The target was a DUF2202 domain-containing protein from Hyphomicrobiales, with this sequence: MQHHIESSCGGNGRGGRRAQGCAGVTAPHDIASPLSPAALSAVIEALEDEYHARAFYRAILERFPGAKPFSHIVEAESRHAAALERVLAAYAVPVPSDRHAGSEEIRRSVPAALACACEIAAQAEIDNVSLYEDKLLPRVAGYQAIESVFSRLMQASRDRHLPAFQRCAARG

The starting binder was a nanobody, numbered sequentially along its chain: QLQLVESGGGLVQAGGSMRLSCAASGSIYTLVMGWHRQAPGKQRELVAAIRSYLTNYDDSVKGRFTISRDNTKNTVYLQMNSLKVEDTAVYYCARHYGLYVSALYWGQGTQVTVSS

Modelled complex:
Amino acid sequence: MQHHIESSCGGNGRGGRRAQGCAGVTAPHDIASPLSPAALSAVIEALEDEYHARAFYRAILERFPGAKPFSHIVEAESRHAAALERVLAAYAVPVPSDRHAGSEEIRRSVPAALACACEIAAQAEIDNVSLYEDKLLPRVAGYQAIESVFSRLMQASRDRHLPAFQRCAARG
Amino acid sequence: QLQLVESGGGLVQAGGSMRLSCAASGSIYTLVMGWHRQAPGKQRELVAAIRSYLTNYDDSVKGRFTISRDNTKNTVYLQMNSLKVEDTAVYYCARHYGLYVSALYWGQGTQVTVSS
């Protein structure tokens, strides 16, 4: 169960936040709090998934130049990766390199048909949403800024990327 | 959710080879599948994952283990060569959220024992 309080110490229950020594109500983590091992692991896991998705979509665009929805969504993946990198930077955590960029294995994984690529991408978006719901969001409970970033990324996958890939897969 | 049934485990001499199989109850074509292992007293750890032809291996098994799949049989394989005593574990087939991320669920596991 997640408990959320926004107040300064001495606040009177109207969303007030407390200083050290205030009531035992669970307080949210702010950006200045140390990043717990669980939260760090969750941010790294999210970032690796974004790097991989971006690399895969770029490889698809090499085979199918200009193919929608990949051409639009790959730019979104770059923005998602940048958001997660900013989280790491805000907590003074070194940003890992994108080990998937330029990968020959990823190029080999691109299917011969665009519709097949869209089927794989659609499933990846479904699995990405489940990853956030089942694993990543619980591990960052109380880190409001991180919860906001994860929620926006999950919503993009669920509400924009997945339907676009499903429409693409259906045309094949 | 898919039913995952592992087979092929058993006893093998160090330096030997063994192939594990994982039969899935439905299509695995679009999915990320993997193998994990759990040695006595240790946490379950990733061994390998696969999507299409793309693979991810734990560093401890690179060059010795090969993950592969047969989409027409809905089966994932783990070929294990140059086995070491430290490879002794229960091996679990898994469905993953993604290639480099957590497993979503696992099968019942198959025991691999490497004797010196």

All structures and outcomes described here were computed with a structural model and remain unverified by experiment.

With R51->I + Y100->R + S102->T, the complex was predicted to form far less readily than with the starting binder. Originally, binder R51 in CDR2 hydrogen-bonded to target H52 and lay against I120. In CDR3, Y100 rested on target E48, H52, R99 and H100, while S102 hydrogen-bonded to target E45. The variant could not be placed reliably on the target, and no single substitution could be blamed.

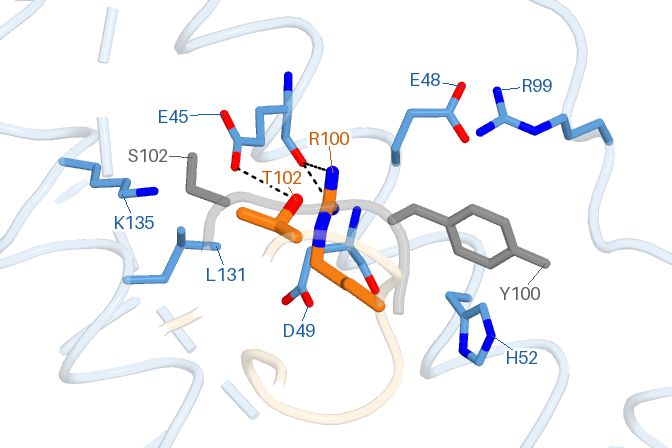
Y100->R and S102->T near target E45, E48, H52 and R99, with old side chains gray, new ones orange and target residues blue. These views use one predicted model apiece and draw its polar contacts as dashes; the discussion ignores those that don't recur across predictions.

G98->K, in CDR3, was expected to improve binding. The glycine had only grazed target D49, whereas the lysine formed a salt bridge with it, lay against target N128 and L131, and hydrogen-bonded to the backbone of A124. A long, positive side chain plausibly suited this acidic spot in this design. Elsewhere, binder Y29 gained contact with target I120, while binder L99 left target H52 and binder S102 lost its hydrogen bonds to target E45. This variant became the running best.

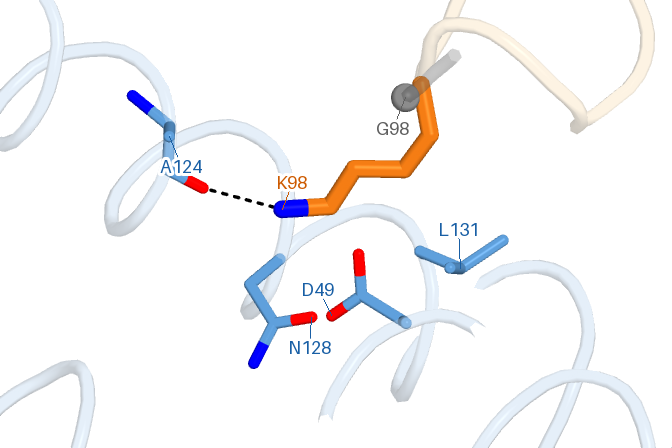
G98->K with target D49, A124, N128 and L131.

The predicted effect of Y53->G on binding was favorable. This CDR2 tyrosine had touched target S109 in the starting design but had no stable partner in the running best. Glycine only brushed target E105 and S109, and binder S52 lost a hydrogen bond to the S109 backbone, so the contacts did not explain the gain. Perhaps the loop benefited from less bulk or more backbone freedom. The substitution was carried forward.

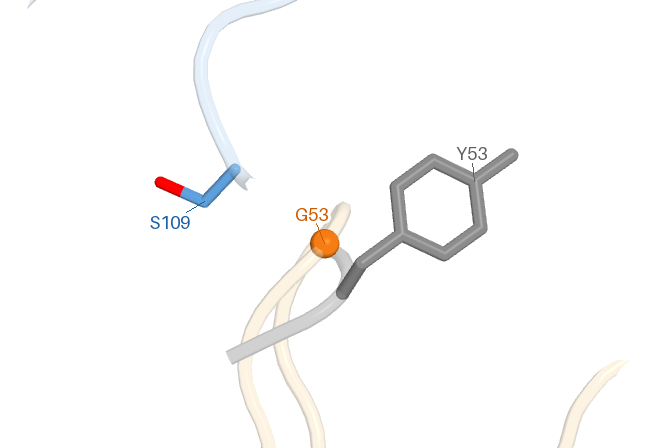
Y53->G beside target S109.

For R51->Q + G53->N + R95->F, modelled binding showed a large loss relative to the running best. Binder R51 had been lying against target F56 and I120, G53 had skimmed the target surface, and R95 in CDR3 had formed a salt bridge with target D127. No dependable bound structure emerged. Removing two positive charges, including the partner of D127, was a plausible cause, although the substitutions were not tested separately.

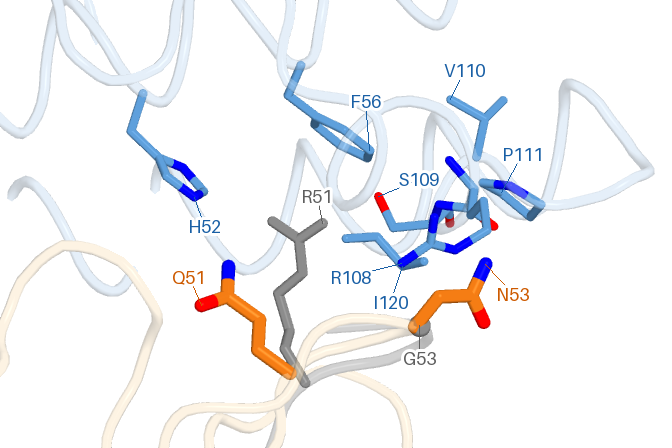
R51->Q and G53->N laid onto the earlier design's pose, near target H52, F56, S109 and I120.

After L104->A, the complex was expected to form about as readily as before. This CDR3 leucine made only glancing contact with target D134, and alanine had no lasting contact at all, although binder K98 picked up one with target D127. Position 104 therefore seemed peripheral to the interface. The running best stayed unchanged.

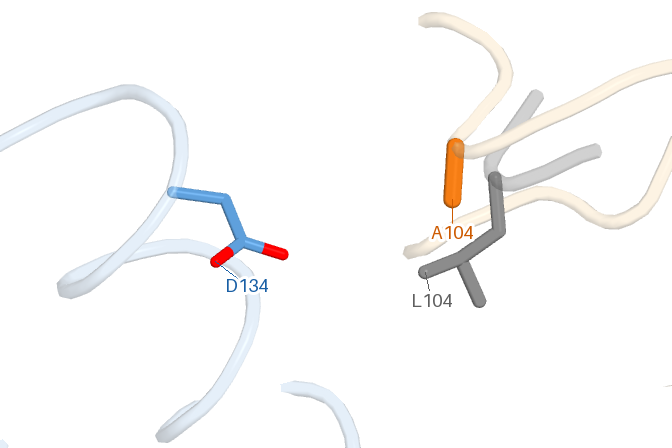
L104->A beside target D134.

S52->Y was predicted to compromise binding. The small CDR2 serine had lightly touched target S109 and I120. Tyrosine settled against both and reached target P111, but binder V101, over in CDR3, lost its contact with target L131. The ring may have gained local packing at the expense of the fit elsewhere, and it was not kept.

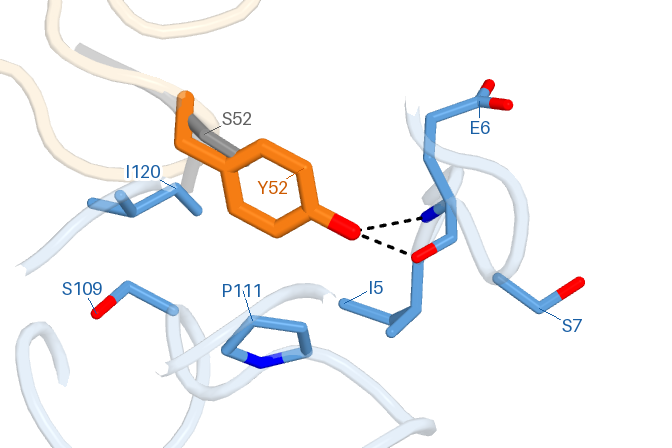
S52->Y with the old binder laid onto the new pose, near target S109, P111 and I120.

The computed effect of Y29->S + K98->G + L104->A on binding was favorable. Beforehand, binder Y29 in CDR1 leaned on target I120, and binder L104 grazed target D134. Binder K98 touched and hydrogen-bonded to target N128, but no longer showed its earlier salt bridge. None of the replacements held a steady contact. Instead, binder V101 gained packing against target D49, and binder S102 recovered its hydrogen bonds to target E45.

Lysine had helped in an earlier background, but here its removal may have let CDR3 settle more closely. That remained an inference, since the substitutions came together and only L104->A had been tried alone, with little effect. All three passed into the running best.

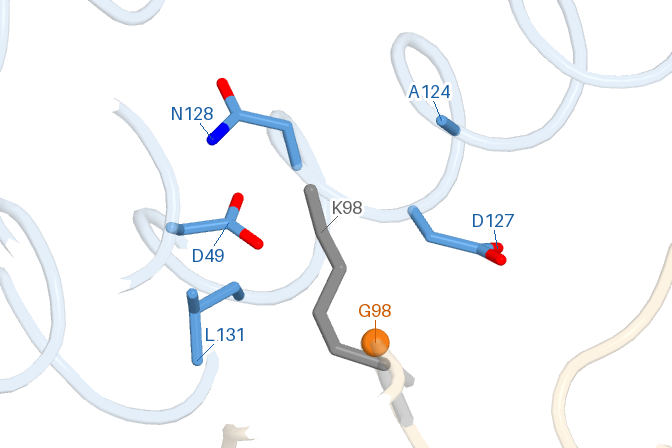
K98->G with target D49, A124, D127, N128 and L131.

For L54->V, the binding prediction was a loss relative to the running best. The CDR2 leucine lay across target E105, I106 and S109, and the shorter valine no longer reached S109. Binder R51 also lost its packing against target F56 and I120. New hydrogen bonds from binder T55 to target E105, and a contact between binder T30 and target I120, apparently did not compensate. Leucine, whose extra reach probably helped seat the loop, was retained.

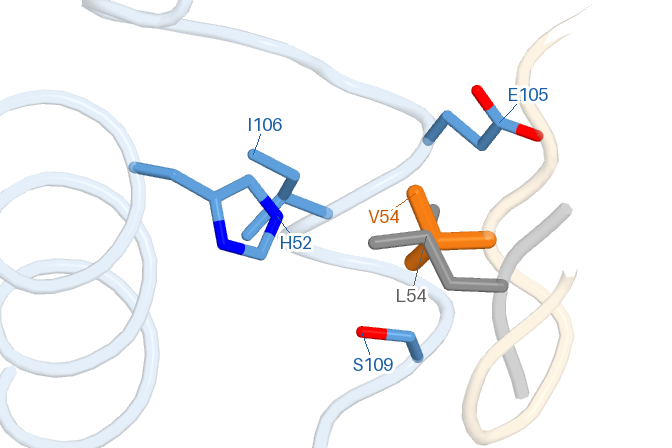
L54->V with target H52, E105, I106 and S109.

With Y97->D, the complex was predicted to form much less readily. This CDR3 tyrosine had spread over target S130, L131, D134 and K135 and hydrogen-bonded to D134. The aspartate variant had no trustworthy placement and was set aside. It lacked the broad aromatic surface, and its negative charge may also have been repelled by target D134.

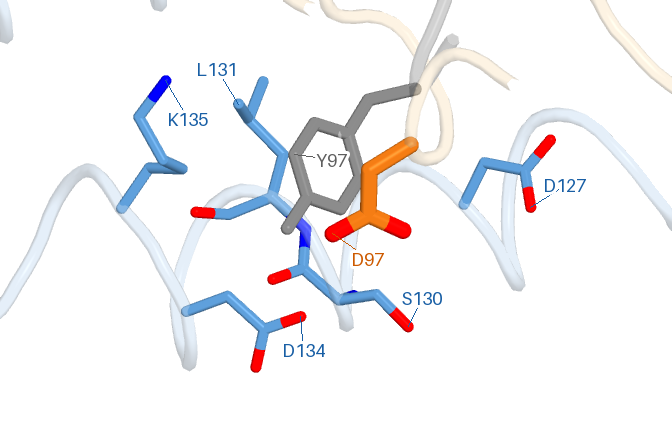
Y97->D laid onto the earlier design's pose, with target S130, L131, D134 and K135.

Y97->G was expected to impair binding severely. Again the model found no convincing arrangement of the two proteins. Glycine removed the ring and its hydrogen bond to target D134 without adding a charge, which suggested that losing the tyrosine was damaging enough without any repulsion. Binder Y97 stayed in place.

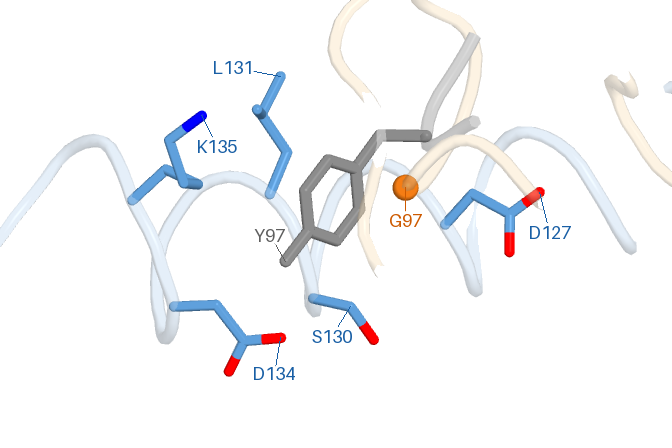
Y97->G laid onto the earlier design's pose, with target S130, L131, D134 and K135.

The modelled effect of G53->E + L54->H + Y97->I on binding was strongly unfavorable. The variant, whose position on the target was uncertain, had changed both the CDR2 residues beside target E105, I106 and S109 and the tyrosine facing target L131 and D134. Isoleucine is hydrophobic but offers neither a flat ring nor a hydroxyl. The result agreed with the other replacements of binder Y97, though the CDR2 substitutions could also have contributed. None was kept.

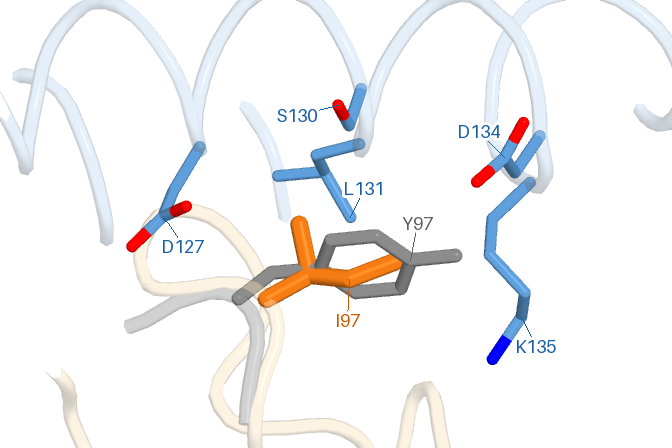
Y97->I laid onto the earlier design's pose, with target S130, L131, D134 and K135.

For R51->Y, predicted binding fell far below that of the running best. Arginine had rested against target F56 and I120 and hydrogen-bonded to S109. Tyrosine kept I120 and touched target H52 but gave up F56 and the hydrogen bond, while binder T30 gained contact with I120. A rigid ring seemed a poor substitute for a long, flexible chain with a charged, hydrogen-bonding tip, and arginine remained.

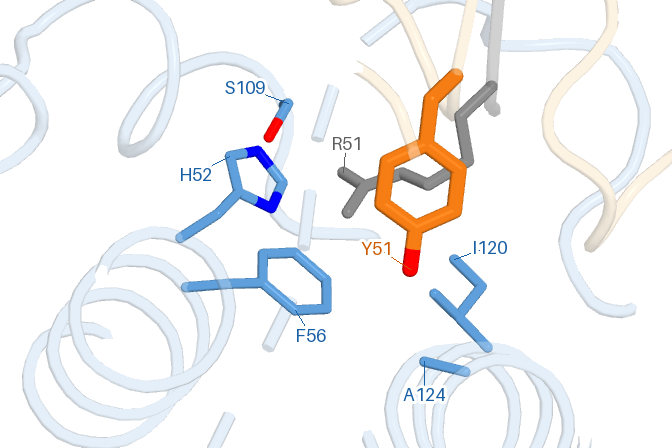
R51->Y with target H52, F56, S109, I120 and A124.

After L31->G + G53->Y + Y100->F, the complex was expected to form far less readily. Binder L31 in CDR1 had pressed against target Q123, whereas glycine only skimmed Q123 and D127. Binder Y53 lay on target S109 and P111, and F100 preserved the tyrosine's contacts with target E48, H52 and H100. The binder shifted, with its L99 meeting target H52 and its R51 leaving target F56. Lost packing at position 31 and the return of the previously disfavored Y53 were both plausible causes. The variant was dropped.

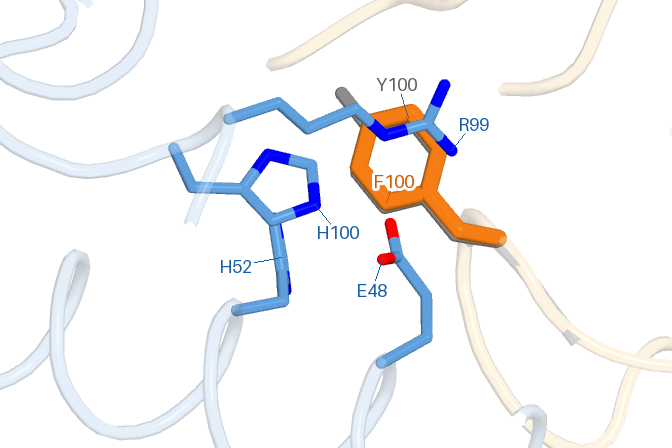
Y100->F with target E48, H52, R99 and H100.

S52->N + L54->V + T55->R, all in CDR2, was predicted to weaken binding. Where serine and threonine had made only slight contact, binder N52 hydrogen-bonded to the backbone of target S109 and touched I120, and binder R55 made a backbone hydrogen bond with target E105. However, binder V54 again fell short of target S109, and binder R51 again lost target F56 and I120. The resemblance to L54->V alone suggested that the added hydrogen bonds had not made up for the valine. The running best stood.

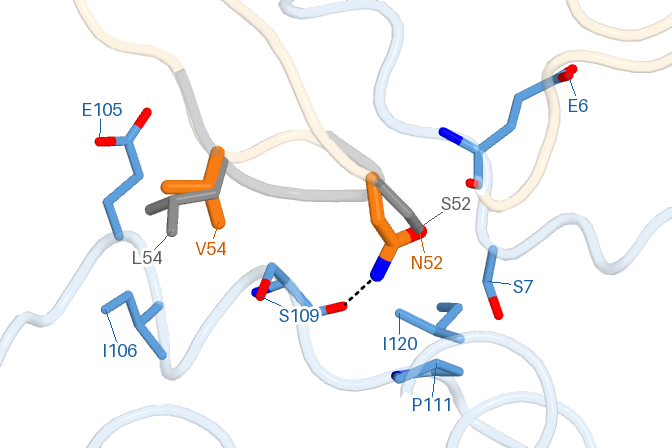
L54->V and S52->N with the old binder laid onto the new pose, near target E105, I106, S109 and I120.

The computed effect of Y100->T on binding was roughly neutral. Tyrosine had covered target E48, H52 and H100, whereas threonine hydrogen-bonded to target E45 and sat against E45, E48 and D49. The binder moved, gaining hydrogen bonds from its S52 and T55 to the target's S109 backbone and E105, respectively, while binder R51, L54 and V101 each lost some packing. The gains and losses apparently balanced, and the substitution was not adopted.

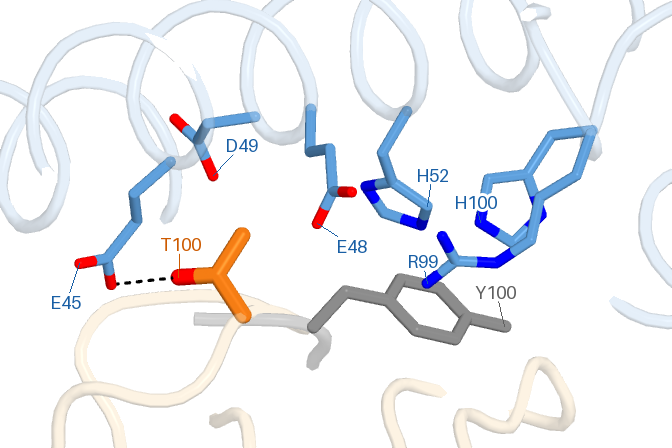
Y100->T with target E45, E48, D49, H52 and H100.

The best design overall carried Y29->S + Y53->G + L104->A, with position 98 back at its original glycine, and was predicted to bind far better than the start: QLQLVESGGGLVQAGGSMRLSCAASGSISTLVMGWHRQAPGKQRELVAAIRSGLTNYDDSVKGRFTISRDNTKNTVYLQMNSLKVEDTAVYYCARHYGLYVSAAYWGQGTQVTVSS

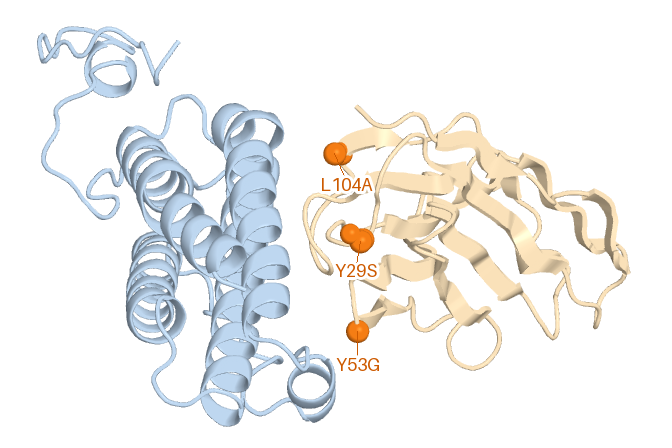
The whole final complex, with the target pale blue, the binder pale orange and the side chains that differ from the start as orange spheres.

Against this target, the predictions most clearly favored three binder side chains. Y97 supplied a ring and a hydroxyl for target S130, L131, D134 and K135. R51 combined packing against target F56 and I120 with a hydrogen bond to S109. L54 had the hydrophobic reach to span target E105, I106 and S109. Every variant that replaced one of these fared worse.

The modelled interface also used binder T30 and L31 for packing around target Q123, a positive R95 opposite target D127, a compact hydrophobic V101 against target E45, D49 and L131, and a small polar S102 for hydrogen bonds to target E45. None of these was varied alone, so their requirements were less certain. Binder position 100 accepted tyrosine or, with a shift in pose, threonine.

The predictions favored small residues at binder positions 52 and 53, with tyrosine disfavored at both, while the value of lysine at 98 appeared to depend on the rest of the design. They argued against removing the tyrosine at 97, shortening the leucine at 54, or adding local contacts at the cost of the packing around binder R51.